The binder, a nanobody, covers a surface of the antibiotic biosynthesis monooxygenase from Pseudomonadota where helices, strands and a loop meet, and where hydrophobic side chains lie among acidic ones. Structures and effects on binding all come from a model, and none has been tested experimentally.

Target sequence: MTELTNIAFIRALPGKSLELGRELCALVTPTREEEGCIGYEVHQSGDDPDIWFLYENWRSAEDMEAHFDTPHFAAFSERAEMLVEGELTLHRFMRYSDVKVIEARGCAA

Starting nanobody: QVQLVESGGGLVQAGDSLTLSCAASGRTNSIAAMGWFRQHPGKEREFVASIRWLTGSTYYADSVKGRFTISRDDVKNMVYLQMNSLKPEDTAVYYCAAAGYFNIKIRRESYKYWGQGTQVTVSS

Here is the predicted structure of the unmutated complex.
Amino acid sequence: MTELTNIAFIRALPGKSLELGRELCALVTPTREEEGCIGYEVHQSGDDPDIWFLYENWRSAEDMEAHFDTPHFAAFSERAEMLVEGELTLHRFMRYSDVKVIEARGCAA
Amino acid sequence: QVQLVESGGGLVQAGDSLTLSCAASGRTNSIAAMGWFRQHPGKEREFVASIRWLTGSTYYADSVKGRFTISRDDVKNMVYLQMNSLKPEDTAVYYCAAAGYFNIKIRRESYKYWGQGTQVTVSS
Repeated sequence: MTELTNIAFIRALPGKSLELGRELCALVTPTREEEGCIGYEVHQSGDDPDIWFLYENWRSAEDMEAHFDTPHFAAFSERAEMLVEGELTLHRFMRYSDVKVIEARGCAA
Repeated sequence: QVQLVESGGGLVQAGDSLTLSCAASGRTNSIAAMGWFRQHPGKEREFVASIRWLTGSTYYADSVKGRFTISRDDVKNMVYLQMNSLKPEDTAVYYCAAAGYFNIKIRRESYKYWGQGTQVTVSS
């Protein structure tokens, strides 16, 4: 299984950023309890308070996909219709610093 | 905003094969799944096949299992439907559809983005 790093961006509807932030923070504990979740962090943009991003680390793509089927994500999704402009966007990465054990070239230390 | 454009429809004979293509553009990194639905004359759109974007997991309606194959090119944001052993009852308008990450299901209601449709006609 290859670990997956995901960056999710979400934009709040006008006037809804504080409420969106509370709903996103409510996801943190149940998401971190998922077996496949390595890390899950909510951030608000310093440049535009309506923009939020999530920094996520998953054990695998399958575990991240399962996250979207959880009851806690379904509950959030129900609220998100009233809070979010459009859809969330995902940017997937694989951590490169520890993937190859190459003499004198690794970034993990 | 995601835009979907289907191609590849046409008139074929029973037993023939046909490949439909769907190109996605716009905010394609918001797509969690893509799929195909079809609409027979006078009927509602019905599910044909879908593919989950993160894993490539595929799902098929019972009526097309073993005959149809959905596949993707995630670099080009393309989805394909290979339709083999076509029957007259496969005659329909075929729609490409895409769903975001909120409330994703294999049902029509979960799909926010739709193409204009492409006609497939299978003559006996």

Numbering runs sequentially along each chain, not by an antibody scheme. Each mutant is made from, and compared with, the best design so far, initially the starting nanobody. Replacements are always in the binder.

Mutant 1 carries N29Y in CDR1 and R52N in CDR2, and computed binding falls sharply. N29 had hydrogen-bonded to target L90 and H91, while R52 formed salt bridges with target E65 and D69. The mutant cannot be placed reliably, though losing a positive charge beside these acids is a plausible cause.

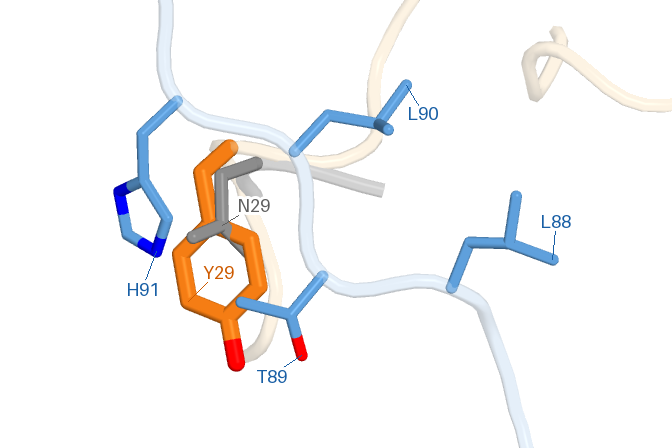
N29Y beside target T89, L90 and H91, with the old side chain gray, the new one orange and target residues blue. Dashes in these pictures mark polar contacts in a single prediction; the discussion ignores those that don't recur across predictions.

With N29G and the CDR2 replacement L54H, mutant 2 shows a badly deteriorated modelled interface. No dependable pose emerges. L54 had rested against target M64, E65, F68 and R92, a partly hydrophobic site that may suit polar histidine poorly.

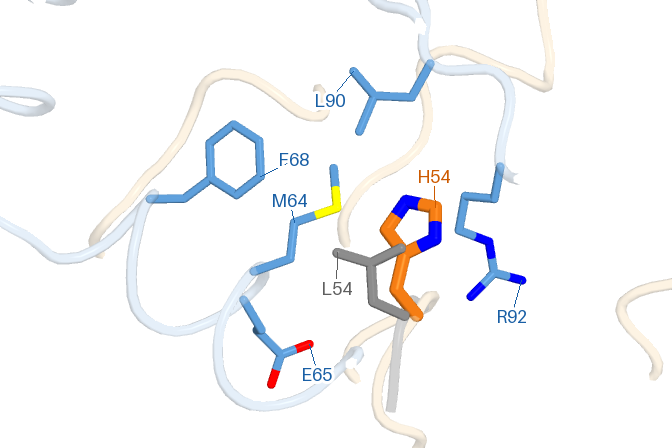
L54H overlaid on the earlier pose, near target M64, E65, F68 and R92.

Mutant 3 pairs R52N with F102I in CDR3, and computed binding drops steeply. N52 hydrogen-bonds to target E65 but cannot form salt bridges. The smaller I102 keeps target A80, V84 and L88 but loses F73, F76 and S77. New backbone hydrogen bonds apparently fail to compensate for the lost charge and aromatic packing.

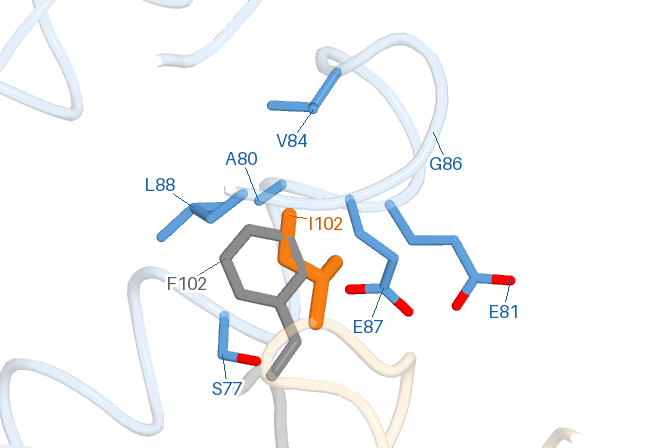
F102I among target S77, A80, V84 and L88.

The modelled interface deteriorates severely in mutant 4, Y101V with F102Q. No convincing complex forms. Y101 had lain against target F68, L88 and L90, so both CDR3 rings covering the hydrophobic patch are gone, probably leaving it poorly filled.

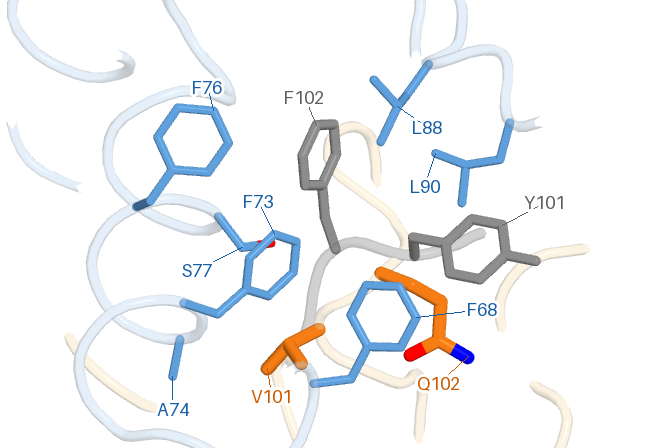
Y101V and F102Q near target F68, F73, F76 and L88.

T55K in CDR2 and G100I in CDR3 make mutant 5, whose computed binding goes far down. Its pose is uncertain. T55 had hydrogen-bonded to target E65, and G100 only grazed target E87. Lysine might seem suited to this acidic area, but either larger side chain could crowd the fit.

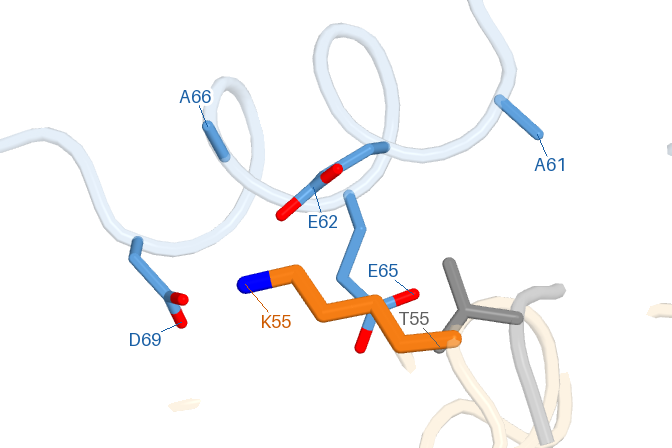
T55K beside target A61, E62, E65 and D69.

Mutant 6, with K112R and Y113F in CDR3, leaves computed binding essentially level. Arginine preserves the salt bridge to target E87, and F113 leans against that glutamate, which Y113 had only brushed. These conservative replacements are not kept.

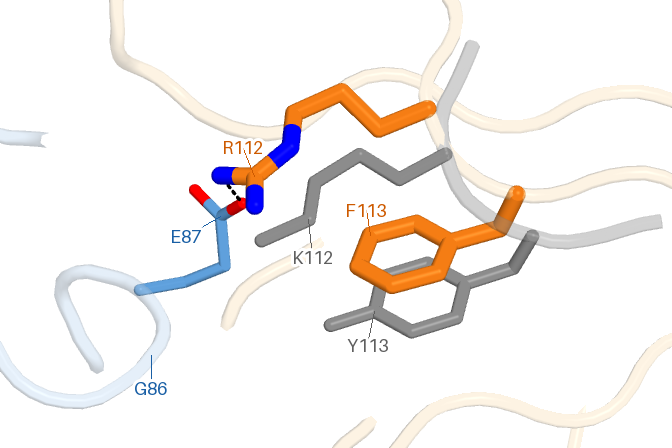
K112R and Y113F next to target G86 and E87.

In mutant 7, N29S and L54D bring a large fall in computed binding. The model finds no trustworthy placement. Aspartate would put a negative charge near target E65 and remove hydrophobic contact with M64 and F68, although N29S may also contribute.

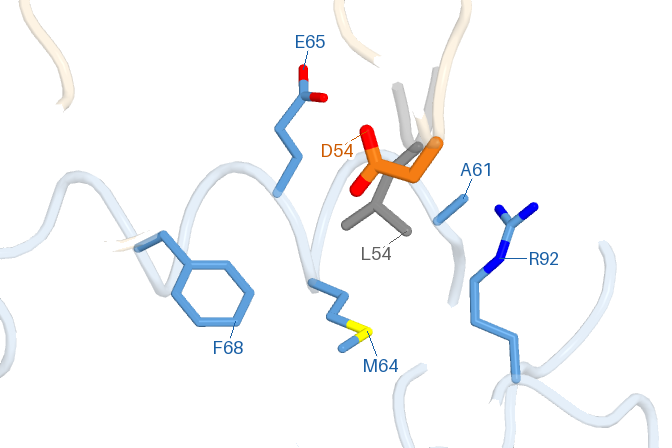
L54D overlaid on the earlier pose, near target M64, E65, F68 and R92.

Mutant 8 combines F102Q with neighbouring N103I, and the modelled interface deteriorates greatly. Again the pose is unresolved. N103 had touched only target S77, so the loss of the broadly packed F102 ring is the likelier cause.

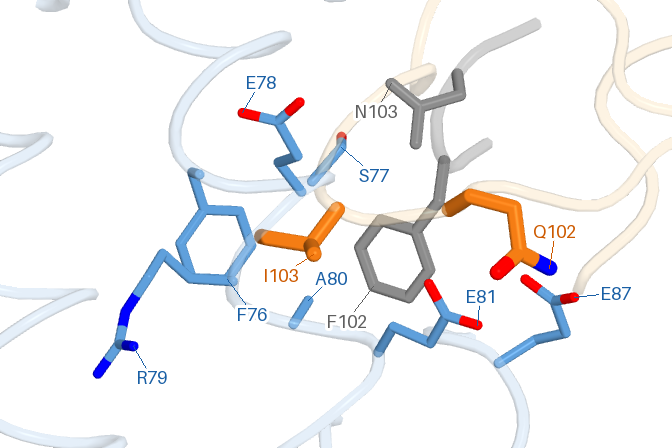
F102Q and N103I overlaid on the earlier pose, near target F76, S77, A80 and E81.

Computed binding hardly moves in mutant 9, R52K with T55L. K52 only just reaches target E65 and D69, and L55 keeps threonine's packing without its hydrogen bond. Binder F102 also loses target F73. The contacts do not explain why these losses cost so little, and the starting design stays.

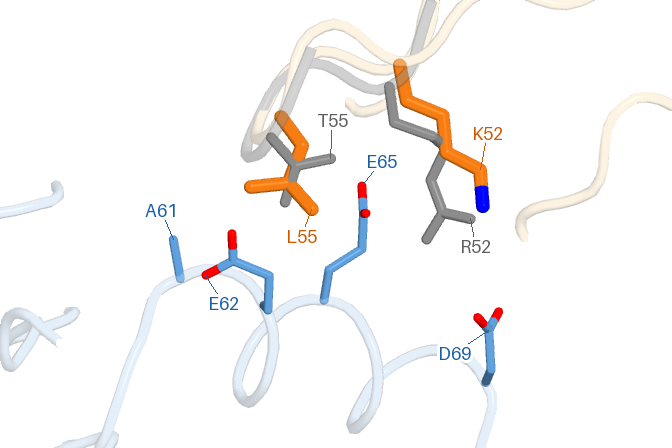
R52K and T55L beside target A61, E62, E65 and D69.

Mutant 10 introduces L54I and, in CDR3, I104R, and the modelled interface improves. I54 retains leucine's contacts and adds target A61. Whereas I104 scarcely met the target, R104 packs against its F68 and forms salt bridges with its E65 and D69, although binder R52 gives up its bridge to E65. Charge complementarity probably helps, but neither replacement is tested alone. This becomes the best design so far.

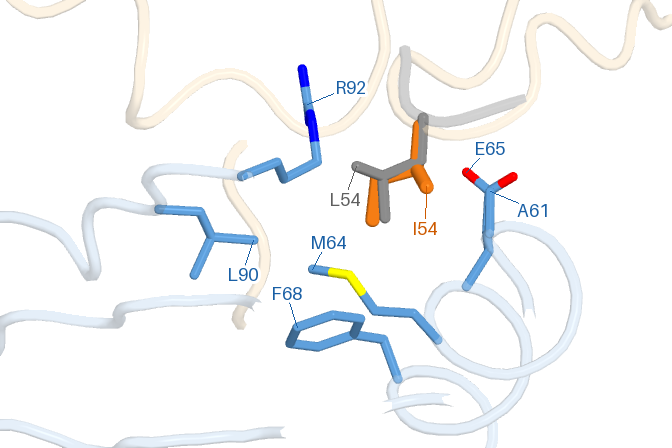
L54I against target A61, M64, E65, F68 and R92.

For mutant 11, N29Y with Y113L, computed binding goes down. Y29 keeps the backbone hydrogen bond to target L90 but loses the hydrogen bond to H91. Y113, which in the best design so far hydrogen-bonds to target E87, gives way to a leucine with no lasting contact, and binder K112 loses its bridge to E87 too.

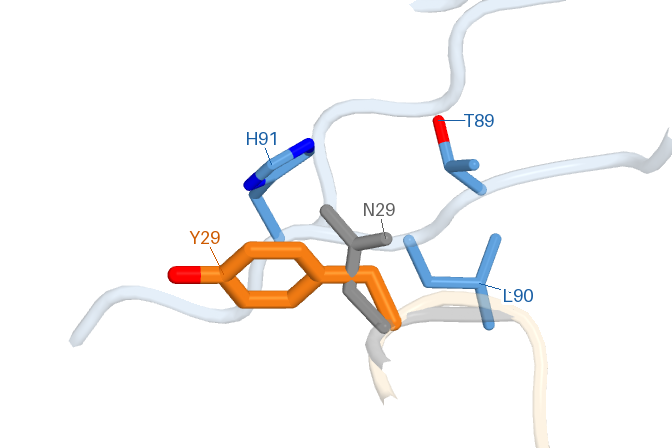
N29Y alongside target T89, L90 and H91.

Mutant 12 has N29R and T55S, and computed binding is about unchanged. R29 also preserves the backbone pairing with target L90 without bonding to H91, suggesting that the latter bond is dispensable. S55 loses target A61, but its hydroxyl still bonds to E65. Neither replacement is carried forward.

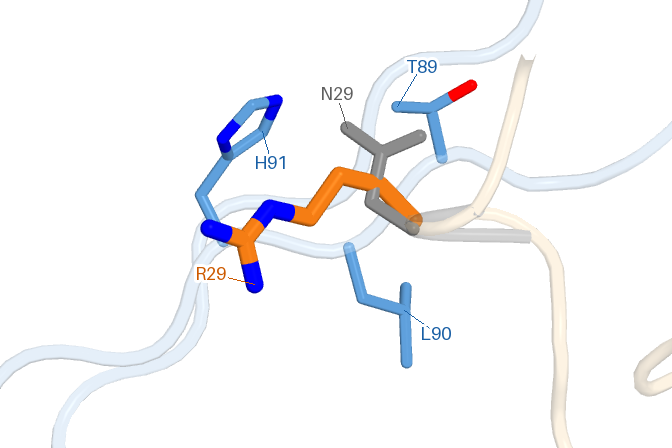
N29R alongside target T89, L90 and H91.

N29E and Y101S, in mutant 13, send computed binding sharply down. No reliable pose remains. Serine is probably too small to cover target F68, L88 and L90, and glutamate adds negative charge against an already acidic surface.

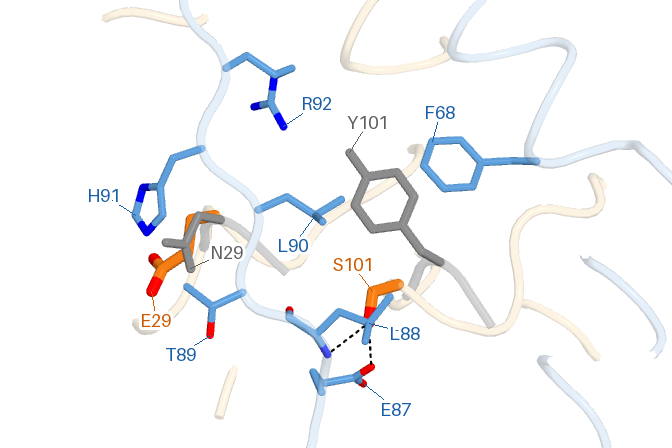
N29E and Y101S near target F68, L88, L90 and H91.

The modelled interface deteriorates with N29V and Y113H, mutant 14. V29 holds the backbone bond to target L90 but not the bond to H91. H113 hydrogen-bonds to target E87 without tyrosine's packing, and the salt bridge from binder K112 disappears. As in mutant 11, a weaker hold on E87 may be responsible.

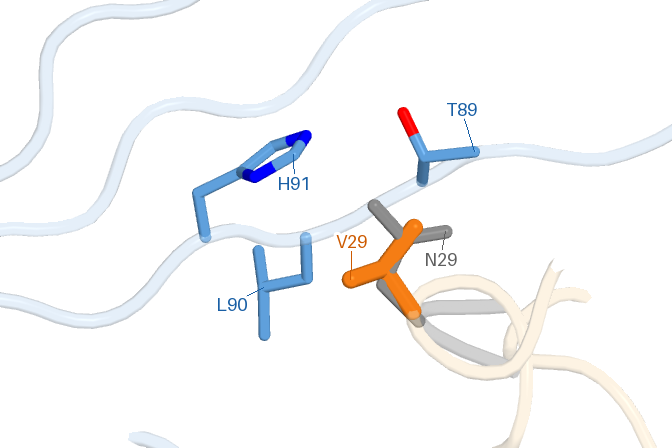
N29V alongside target T89, L90 and H91.

Mutant 15 carries F102N and R104H, and computed binding declines. N102 hydrogen-bonds to target S77 and G86 but no longer packs against F73, F76, A80 or V84. H104 touches target F68 and F73 but lacks arginine's salt bridges. The new contacts seem a poor exchange for hydrophobic packing and charge.

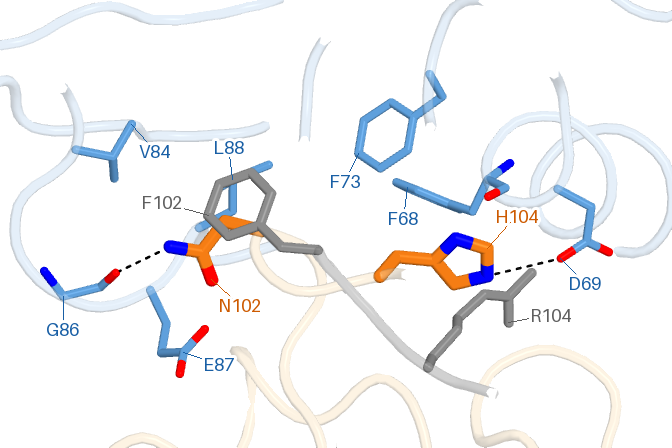
F102N and R104H near target F68, D69, F73 and L88.

With the CDR3 replacements A99R and N103R, mutant 16, computed binding goes up. Position 99 makes no persistent contact before or after. R103 trades a faint touch on target S77 for a salt bridge with D69, and binder R52 regains its bridge to target E65 as R104 leaves it. Added positive charge plausibly suits these acids, and both replacements enter the best design so far.

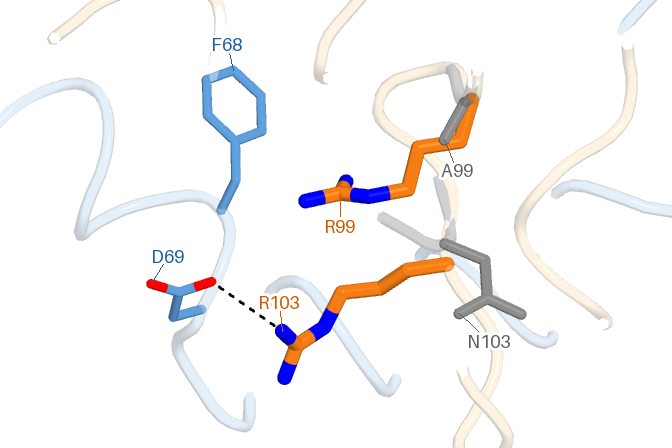
A99R and N103R, with target F68 and D69.

Mutant 17 reverts I54L and adds R103W, and the modelled interface deteriorates. L54 regains contact with target F68 but loses A61 and a backbone hydrogen bond to E65. W103 merely skims target F68 and S77, so forfeiting the salt bridge to D69 is a likely cost.

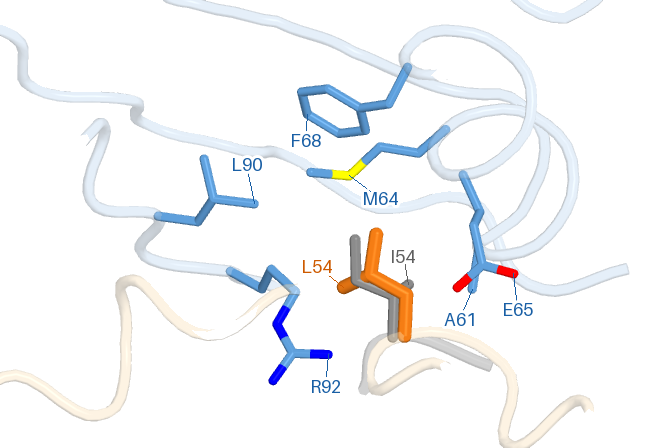
I54L against target A61, M64, E65 and F68.

Computed binding plunges in mutant 18, G100D with F102P. The binder has no settled pose. Aspartate would sit near target E87 and may repel it, while proline removes the ring from the hydrophobic patch and constrains the loop.

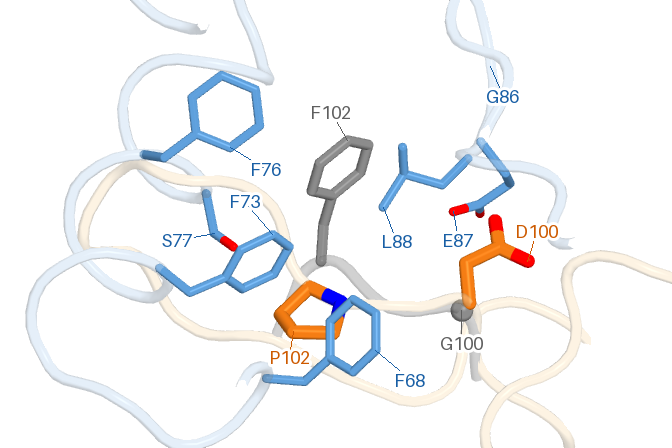
G100D and F102P overlaid on the earlier pose, near target F73, F76, E87 and L88.

Mutant 19 makes K105G and R108E in CDR3, and the modelled interface improves. Neither position holds a steady target contact before or after, so the effect is presumably indirect, perhaps through loop shape. Binder R103 moves from target D69 to E81, R104 leaves a salt bridge with target E81 to rest on A74, and Y113 packs against target E87. Both replacements are kept.

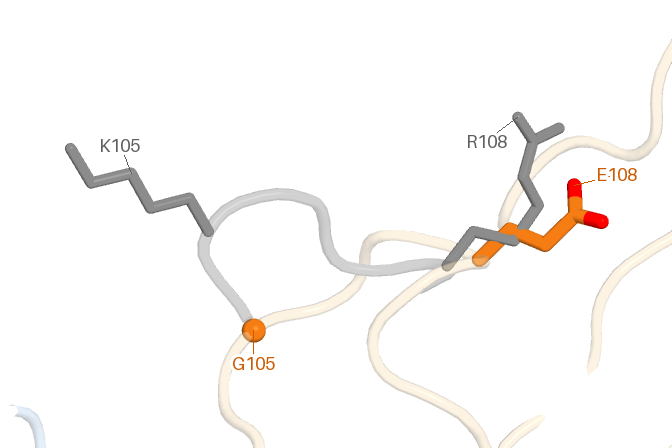
K105G and R108E, with the old binder overlaid on the new pose and no target residue close enough to draw.

Mutant 19 is the best design overall. It carries L54I, A99R, N103R, I104R, K105G and R108E, has a confidently modelled interface, and is far ahead of the start in computed binding.

Final nanobody: QVQLVESGGGLVQAGDSLTLSCAASGRTNSIAAMGWFRQHPGKEREFVASIRWITGSTYYADSVKGRFTISRDDVKNMVYLQMNSLKPEDTAVYYCAARGYFRRGIREESYKYWGQGTQVTVSS

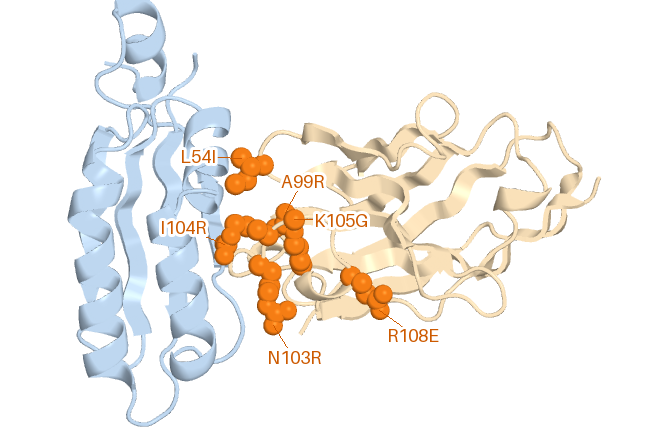
The final complex, with the target pale blue, the binder pale orange and side chains that differ from the start as orange spheres.

Although paired replacements leave individual contributions uncertain, the predictions favor a hydrophobic centre with positive charge around it. Aromatic binder residues at 101 and 102 cover target F68, F73, F76, L88 and L90, and an aliphatic residue at 54, here isoleucine, meets target M64 and F68. Basic side chains at 52, 103 and 112 pair with target E65 and D69, E81, and E87 respectively, with Y113 also holding E87. Arginine accompanies a gain at 104 as well, though its partners shift. Binder position 29 can keep its backbone bond to target L90 with varied side chains, and 55 tolerates serine or leucine in the pairs tried.

The predictions argue against smaller or non-aromatic residues at 101 and 102, polar or acidic ones at 54, replacing G100, and removing the charges that face the target's acids. More positive charge is not favored everywhere, since computed binding rises when the non-contacting K105 and R108 are replaced together.